The target was the Gp84-like domain-containing protein from Caudoviricetes.

Target sequence: MTTAYGDTYLAELRRQREEILSDGEHATCRLCQEELEEIDRKIAERSNPTLPDVKLWVLEARSASEPAKEPSRIYASHPQALRDHLTGMAARSGVAKVVDTGDMSGRIDSLGLAIMTWSIREA

Starting minibinder sequence: SLEDLRREISRLERMFARDTSARTRKYIMGRLKEVIEELYRLALPDNPIWIELIERIQKLLFDQFEVDFEEMMANQ

This is the structural model for those sequences.
Amino acid sequence: MTTAYGDTYLAELRRQREEILSDGEHATCRLCQEELEEIDRKIAERSNPTLPDVKLWVLEARSASEPAKEPSRIYASHPQALRDHLTGMAARSGVAKVVDTGDMSGRIDSLGLAIMTWSIREA
Amino acid sequence: SLEDLRREISRLERMFARDTSARTRKYIMGRLKEVIEELYRLALPDNPIWIELIERIQKLLFDQFEVDFEEMMANQ
Repeated sequence: MTTAYGDTYLAELRRQREEILSDGEHATCRLCQEELEEIDRKIAERSNPTLPDVKLWVLEARSASEPAKEPSRIYASHPQALRDHLTGMAARSGVAKVVDTGDMSGRIDSLGLAIMTWSIREA
Repeated sequence: SLEDLRREISRLERMFARDTSARTRKYIMGRLKEVIEELYRLALPDNPIWIELIERIQKLLFDQFEVDFEEMMANQ
């Protein structure tokens, strides 16, 4: 992809990234690392804005106590992004754990109780 | 007792209905851990009230997890 040097949003993201990296303590700072990950995600999204035929993947999540309710749905262009969301959510909670029950399916346990089942598939 | 636990779960449910803030969710999680421990200490898996309380805790934990997710998405 040829660069769009008029993209001021992308330029600002790269500037913010360099600012964090210039801090010598960033490697041991969890918040700094989380900021870098978010900046890198936004840069990737902006750098590839026109992929109109990208296959969509869907994460479906169901309450374990109310399985008849409509599942929550999250879409992404790659299944690893959906898995990263699951692991990030569980890690942020401190008490929830992602448990794989199949290749592209599983549950989330909180305080030792299954609270959610999830699956990932092509949309 | 089961009635004491049922009353505590009801209190936590009402608290979450009024306030879904991170501070309130943290408090509720601490209390739910204690309630779960006591429920397992009683170990009444054939008792319909015991089953009800487990399911209500699962729902409350799920609802709190959804709020965490929504907050994460809103901070994008």

All structures and binding outcomes here were predicted, with no experimental measurement behind them.

The first variant carried F62R in the binder's third helix, where Phe62 lay against the target's strand residues Arg62, Ser63, Ile115 and Met116. Set against the starting design, its predicted binding was inferior. It could not be placed reliably on the target, perhaps because a charged side chain suited the nonpolar Ile115 and Met116 poorly.

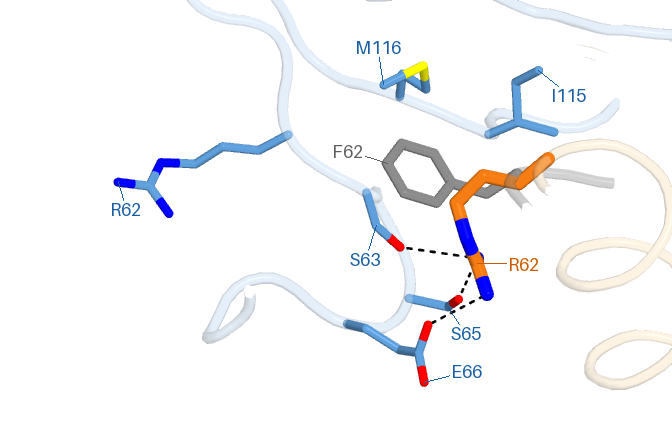
F62R near target Arg62, Ser63, Ile115 and Met116, with the old side chain gray, the new one orange and target residues blue. The close-ups each come from a single predicted structure, whose polar contacts are dashed; some don't hold up in repeat predictions, and the text doesn't count them.

In the second helix, I36D replaced an isoleucine that touched target Leu111 and Leu113. The mutation was estimated to diminish binding sharply. No dependable bound arrangement emerged, and the likely cost was burying a carboxylate against two leucines.

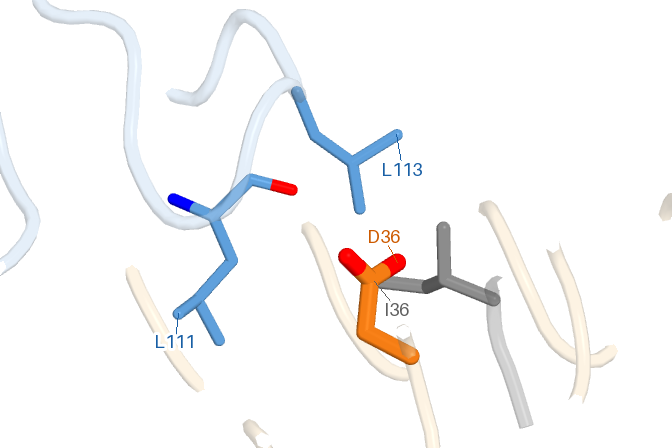
I36D beside target Leu111 and Leu113.

Q58Y changed a third-helix glutamine that rested on target Leu113 and hydrogen-bonded to the backbone of Ala114. With it, the binder was predicted to grip far less well. Its placement became uncertain; the rigid ring may have been too bulky so near the target's strand.

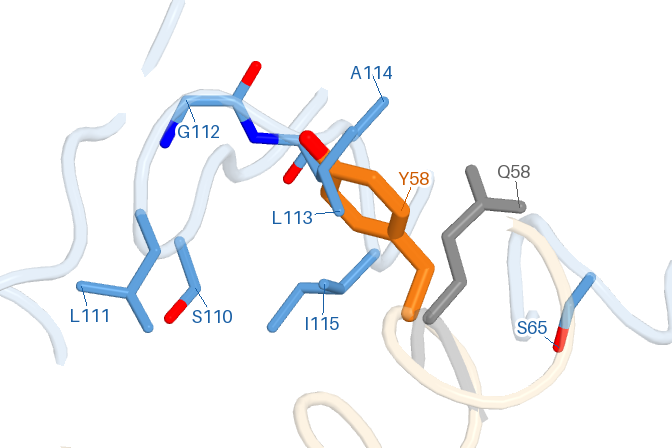
Q58Y, overlaid on the earlier pose, near target Leu113, Ala114 and Ile115.

The next variant paired I36R, at the contact with target Leu111 and Leu113, with E71G, at a third-helix glutamate lacking a steady partner. Its computed binding fell below the starting design's. There was no trustworthy pose to inspect, and either charge beside the leucines or a helix-loosening glycine could have been responsible.

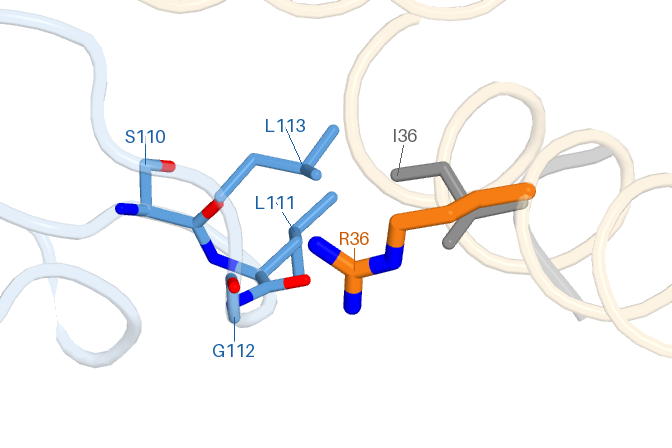
I36R, overlaid on the earlier pose, near target Leu111 and Leu113.

M29F and F62T came together, altering the second-helix methionine on target Val95 and Leu111 and the phenylalanine on the patch around Ile115. Binding was estimated to be essentially unchanged. Phe29 kept the methionine's partners, while Thr62 touched target Ser63 and Ile115 and hydrogen-bonded to the latter's backbone. Binder Glu66 gained a salt bridge to target Lys69, but both it and binder Asp63 approached the like-charged target Glu66. Gains and losses may have cancelled, and neither mutation was kept.

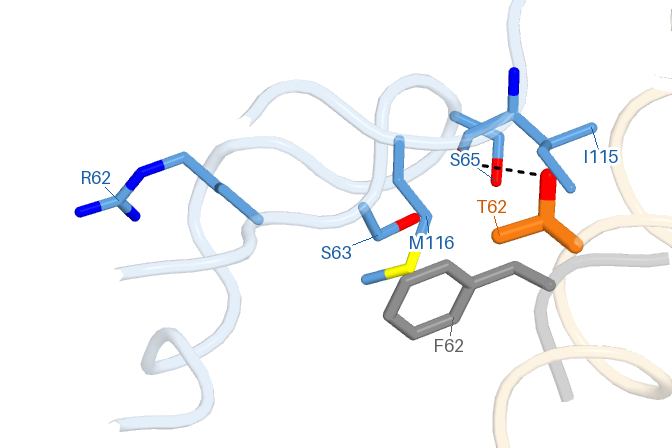
F62T near target Ser63, Ile115 and Met116.

E71K reversed the charge of binder Glu71, which had no consistent target contact in this design. The modelled grip stayed about the same. Lys71 found no stable partner either, which probably explained the indifference.

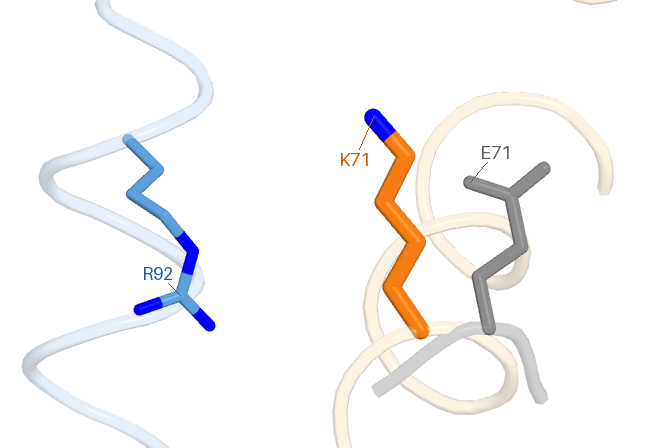
E71K near target Arg92.

Q76R changed the binder's last residue, a loop glutamine that only grazed target His85. Compared with the starting design, predicted binding was indistinguishable. Arg76 made no lasting contact. Elsewhere, binder Asp68 and Glu71 engaged target Arg92, and binder Phe69 met target Tyr5, without evident benefit.

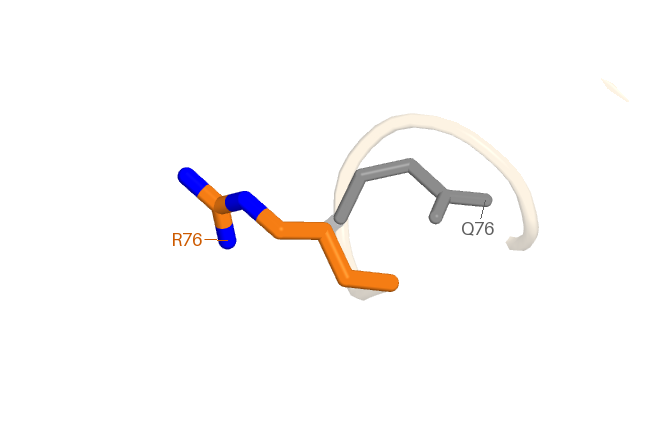
Q76R, with the old binder overlaid on the new pose and no target residue close enough to draw.

Still on the starting design, Q58K and F65L were combined in the third helix. Gln58 had contacted target Leu113 and Ala114, while Phe65 sat among Met89, Ala96, Ile108, Ile115 and Met116. The pair was estimated to boost binding, and this became the best design so far. Lys58 gave up the backbone hydrogen bond but lay along target Leu113 and Ile115, and Leu65 retained Met89, Ile108 and Ile115. The lysine's aliphatic stem may have suited the nonpolar strand, or leucine may have fitted more easily than the ring; neither was tested alone.

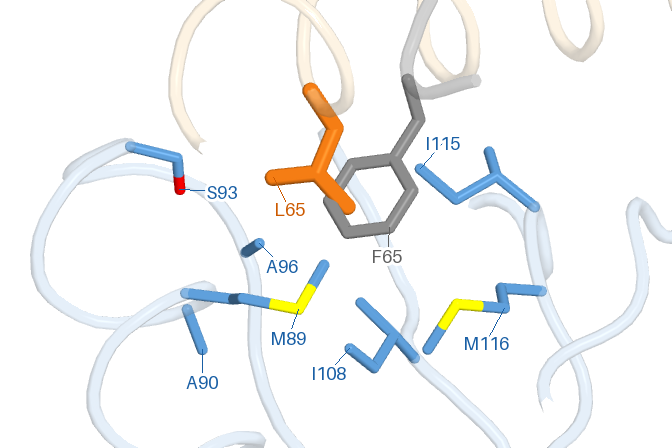
F65L among target Met89, Ala96, Ile108, Ile115 and Met116.

On that new background, L32I altered a second-helix leucine that just brushed target Leu111. The binder was predicted to hold about equally well, and the mutation was left behind. Ile32 made the same glancing contact, suggesting that its shape mattered little at this edge.

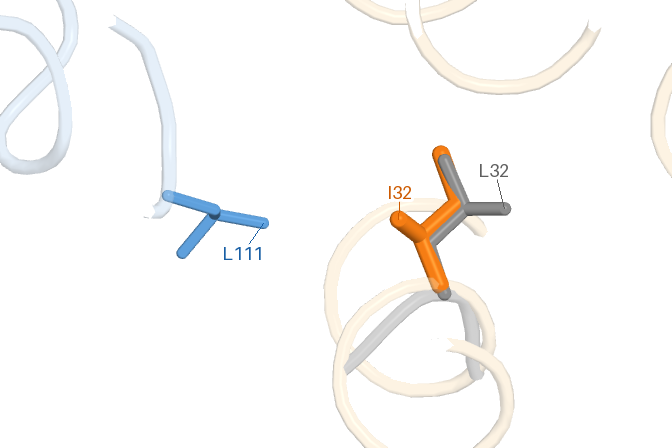
L32I near target Leu111, with the old binder overlaid on the new pose.

K58Y and F62H replaced the lysine on target Leu113 and Ile115 and the phenylalanine on Ser63, Ile115 and Met116. Against the best design so far, computed binding was far inferior. No reliable complex emerged. Tyrosine at 58 had already fared badly alone, though the more polar histidine could have added to the damage.

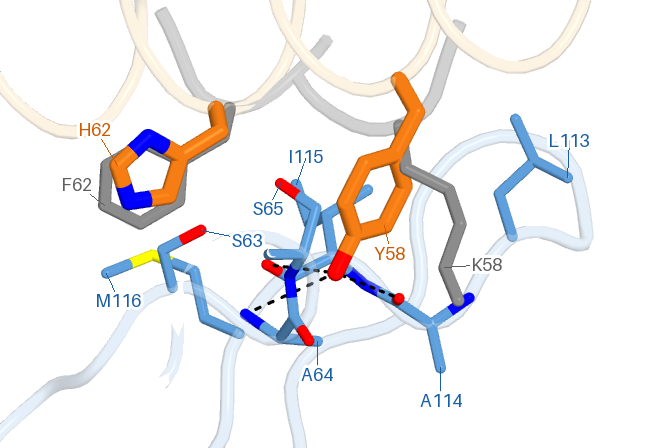
K58Y and F62H near target Ser63, Leu113, Ile115 and Met116.

I36W put a large aromatic in place of the isoleucine on target Leu111 and Leu113. Estimated binding dropped steeply. Trp36 still touched Leu113 and hydrogen-bonded to the backbone of Leu111, but no longer packed against that leucine, and binder Ile57 lost target Leu113. Taken with the charged substitutions, this suggested a site needing a side chain both compact and nonpolar.

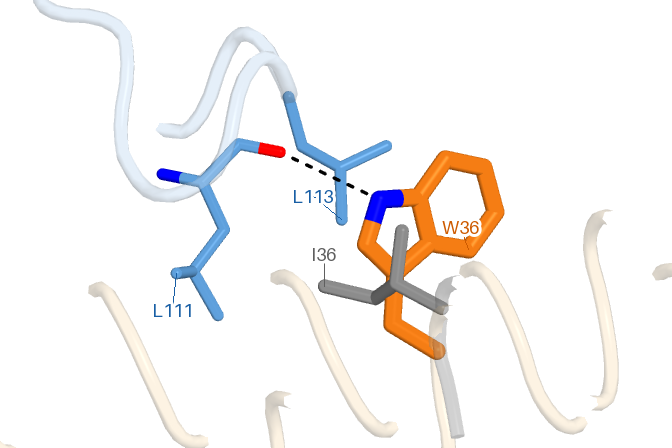
I36W beside target Leu111 and Leu113.

K59H changed a third-helix lysine that leaned on Glu66 in a target loop. With histidine there, the predicted grip weakened. His59 still touched that glutamate, and binder Met72 gained target Gly88. A mostly neutral histidine presumably offered the acidic side chain less attraction, although the lysine had shown no salt bridge.

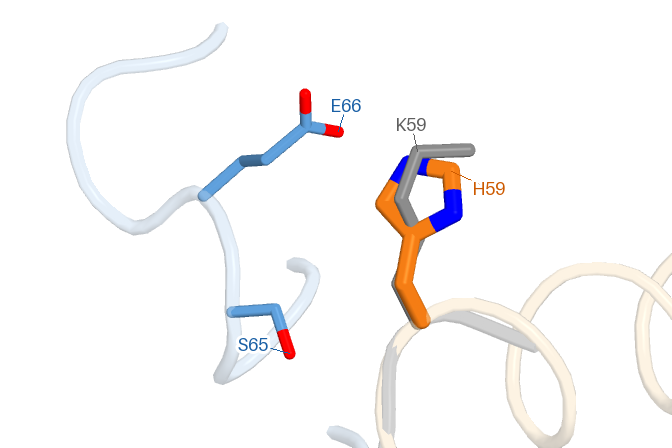
K59H near target Ser65 and Glu66.

M29K replaced the second-helix methionine lying on target Val95 and Leu111. Set against the best design so far, this variant was superior in predicted binding, and the mutation was carried forward. Lys29 kept Val95, left Leu111 and hydrogen-bonded to the backbone of target Ser93. Binder Asp68, Met72 and Met73 also gained contacts with target Ser93, Gly88 and His85, respectively. Lysine probably suited this spot by combining a nonpolar stem with a hydrogen-bonding tip.

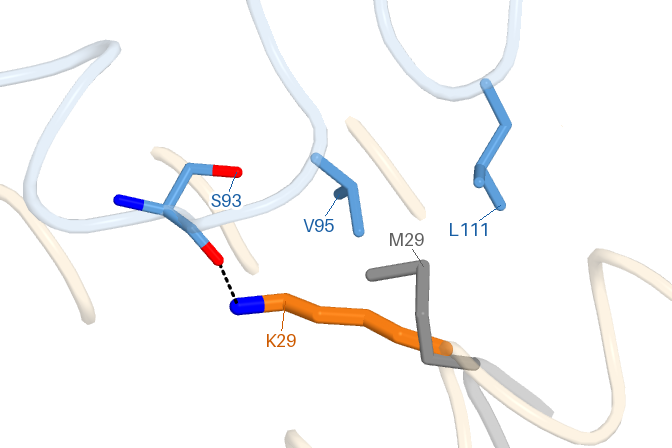
M29K near target Ser93, Val95 and Leu111.

F62W enlarged the binder's ring on target Ser63, Ile115 and Met116. The calculation indicated diminished binding. Trp62 kept the same partners, but binder Met73 lost target His85, so the larger ring may have shifted how the helix sat.

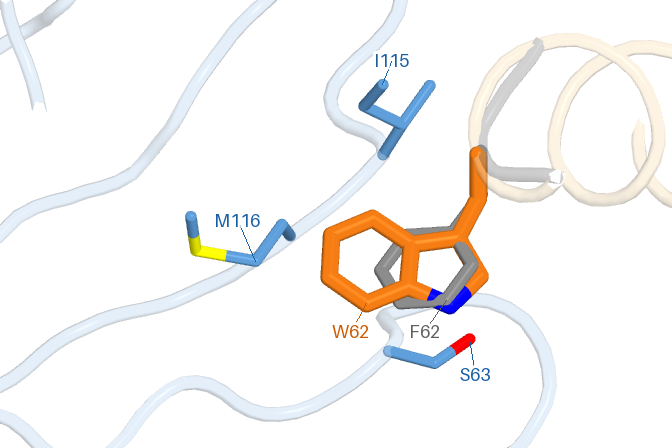
F62W near target Ser63, Ile115 and Met116, with the old binder overlaid on the new pose.

Y40Q replaced a second-helix tyrosine that skimmed target Leu113. The expected grip was much the same, and tyrosine stayed. Gln40 had no persistent contact, implying that the ring's light touch had contributed little.

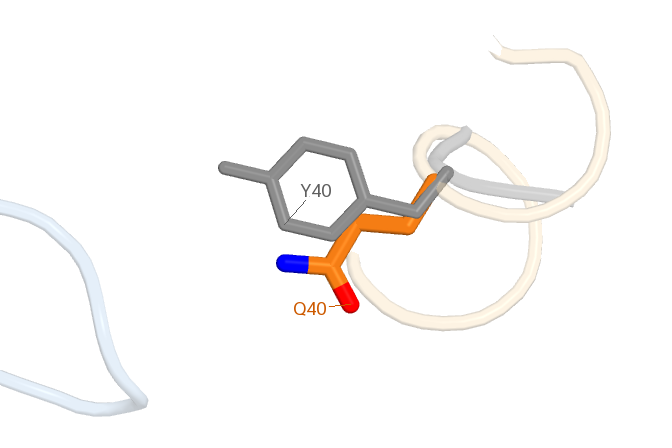
Y40Q, with the old binder overlaid on the new pose and no target residue close enough to draw.

E66Q neutralized the binder's Glu66, a third-helix residue in marginal contact with target Ser72. Its predicted binding surpassed that of the best design so far, and it was kept. Gln66 remained just as marginal, while binder Phe69 gained target His85. The local contacts did not explain the gain, though reduced repulsion from the target's own Glu66 was one possibility.

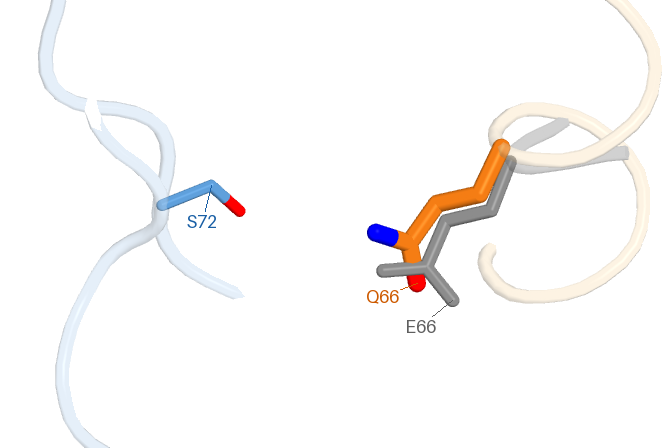
E66Q near target Ser72.

L65I changed the branching of the binder leucine seated among target Met89, Ile108 and Ile115. It was estimated to reduce binding. Ile65 traded Ile108 for Ser93, and binder Glu71 lost its packing against target Arg92. Branching nearer the backbone probably left it less able to reach into the hydrophobic patch.

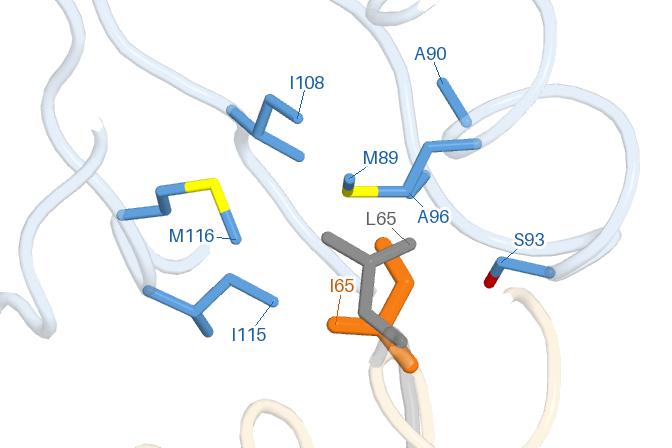
L65I among target Met89, Ser93, Ile108 and Ile115.

E71L replaced binder Glu71, which by now lay against target Arg92 and formed a salt bridge with it. With leucine, the modelled grip was much weaker. Leu71 scarcely reached the arginine, binder Met72 picked it up, and binder Asp68 lost target Ser93. Losing the charge pair was the likely cause; E71K had been tolerated in a design with no bridge to break.

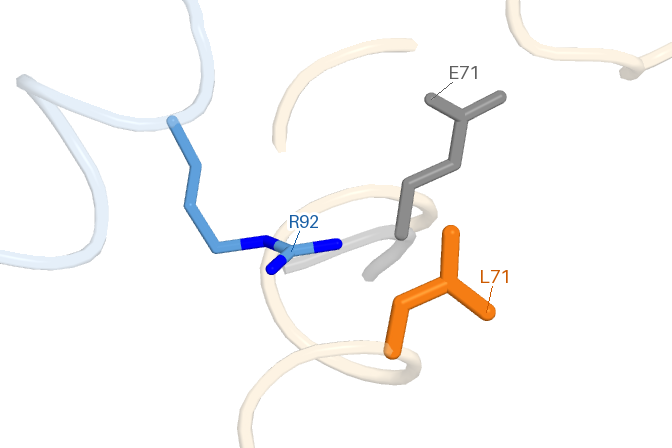
E71L beside target Arg92.

D68E lengthened a third-helix aspartate resting on target Arg92 and Ser93. In predicted binding, the variant could not be told apart from the best design so far, and it was not adopted. Glu68 preserved both charge and partners, so the extra methylene was apparently accommodated.

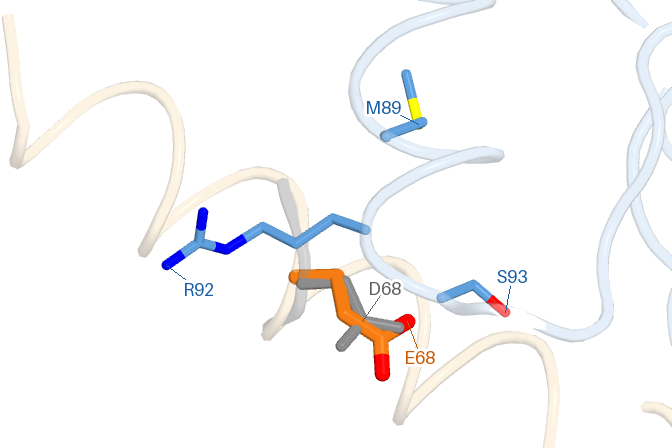
D68E near target Met89, Arg92 and Ser93.

The best design overall carried M29K, Q58K, F65L and E66Q. Its predicted binding was far better than the starting design's, and its interface was modelled with confidence.

Final sequence: SLEDLRREISRLERMFARDTSARTRKYIKGRLKEVIEELYRLALPDNPIWIELIERIKKLLFDQLQVDFEEMMANQ

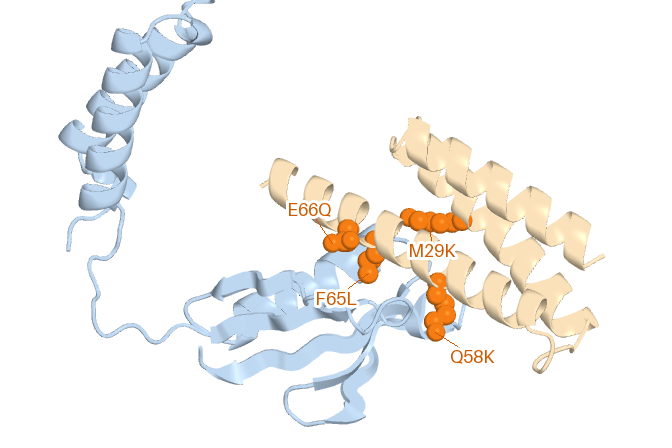
The final complex, with the target pale blue, the binder pale orange and side chains that differ from the start as orange spheres.

Against this target, the predictions favored two binder helices covering the nonpolar surface around target Met89, Ile108, Leu111, Leu113 and Ile115. On the binder, that meant compact Ile36, Leu61, Phe62 and Phe69, with Leu65 preferred to isoleucine. Threonine at 62 broke even, but was tried only alongside M29F. Lysines at 29, 33 and 58 lay on nonpolar target residues, with Lys29 also reaching the backbone of target Ser93.

Around that core, the predictions favored Lys59 beside target Glu66, neutral glutamine at binder position 66, and Glu71 paired with target Arg92, while binder Met72 and Met73 covered target His85. Binder positions 32, 40, 68 and 76 tolerated the mutations tried. The changes predicted to be worth avoiding were charge or great bulk at 36, tyrosine at 58, histidine at 59, arginine or tryptophan at 62, and leucine at 71 once the salt bridge had formed.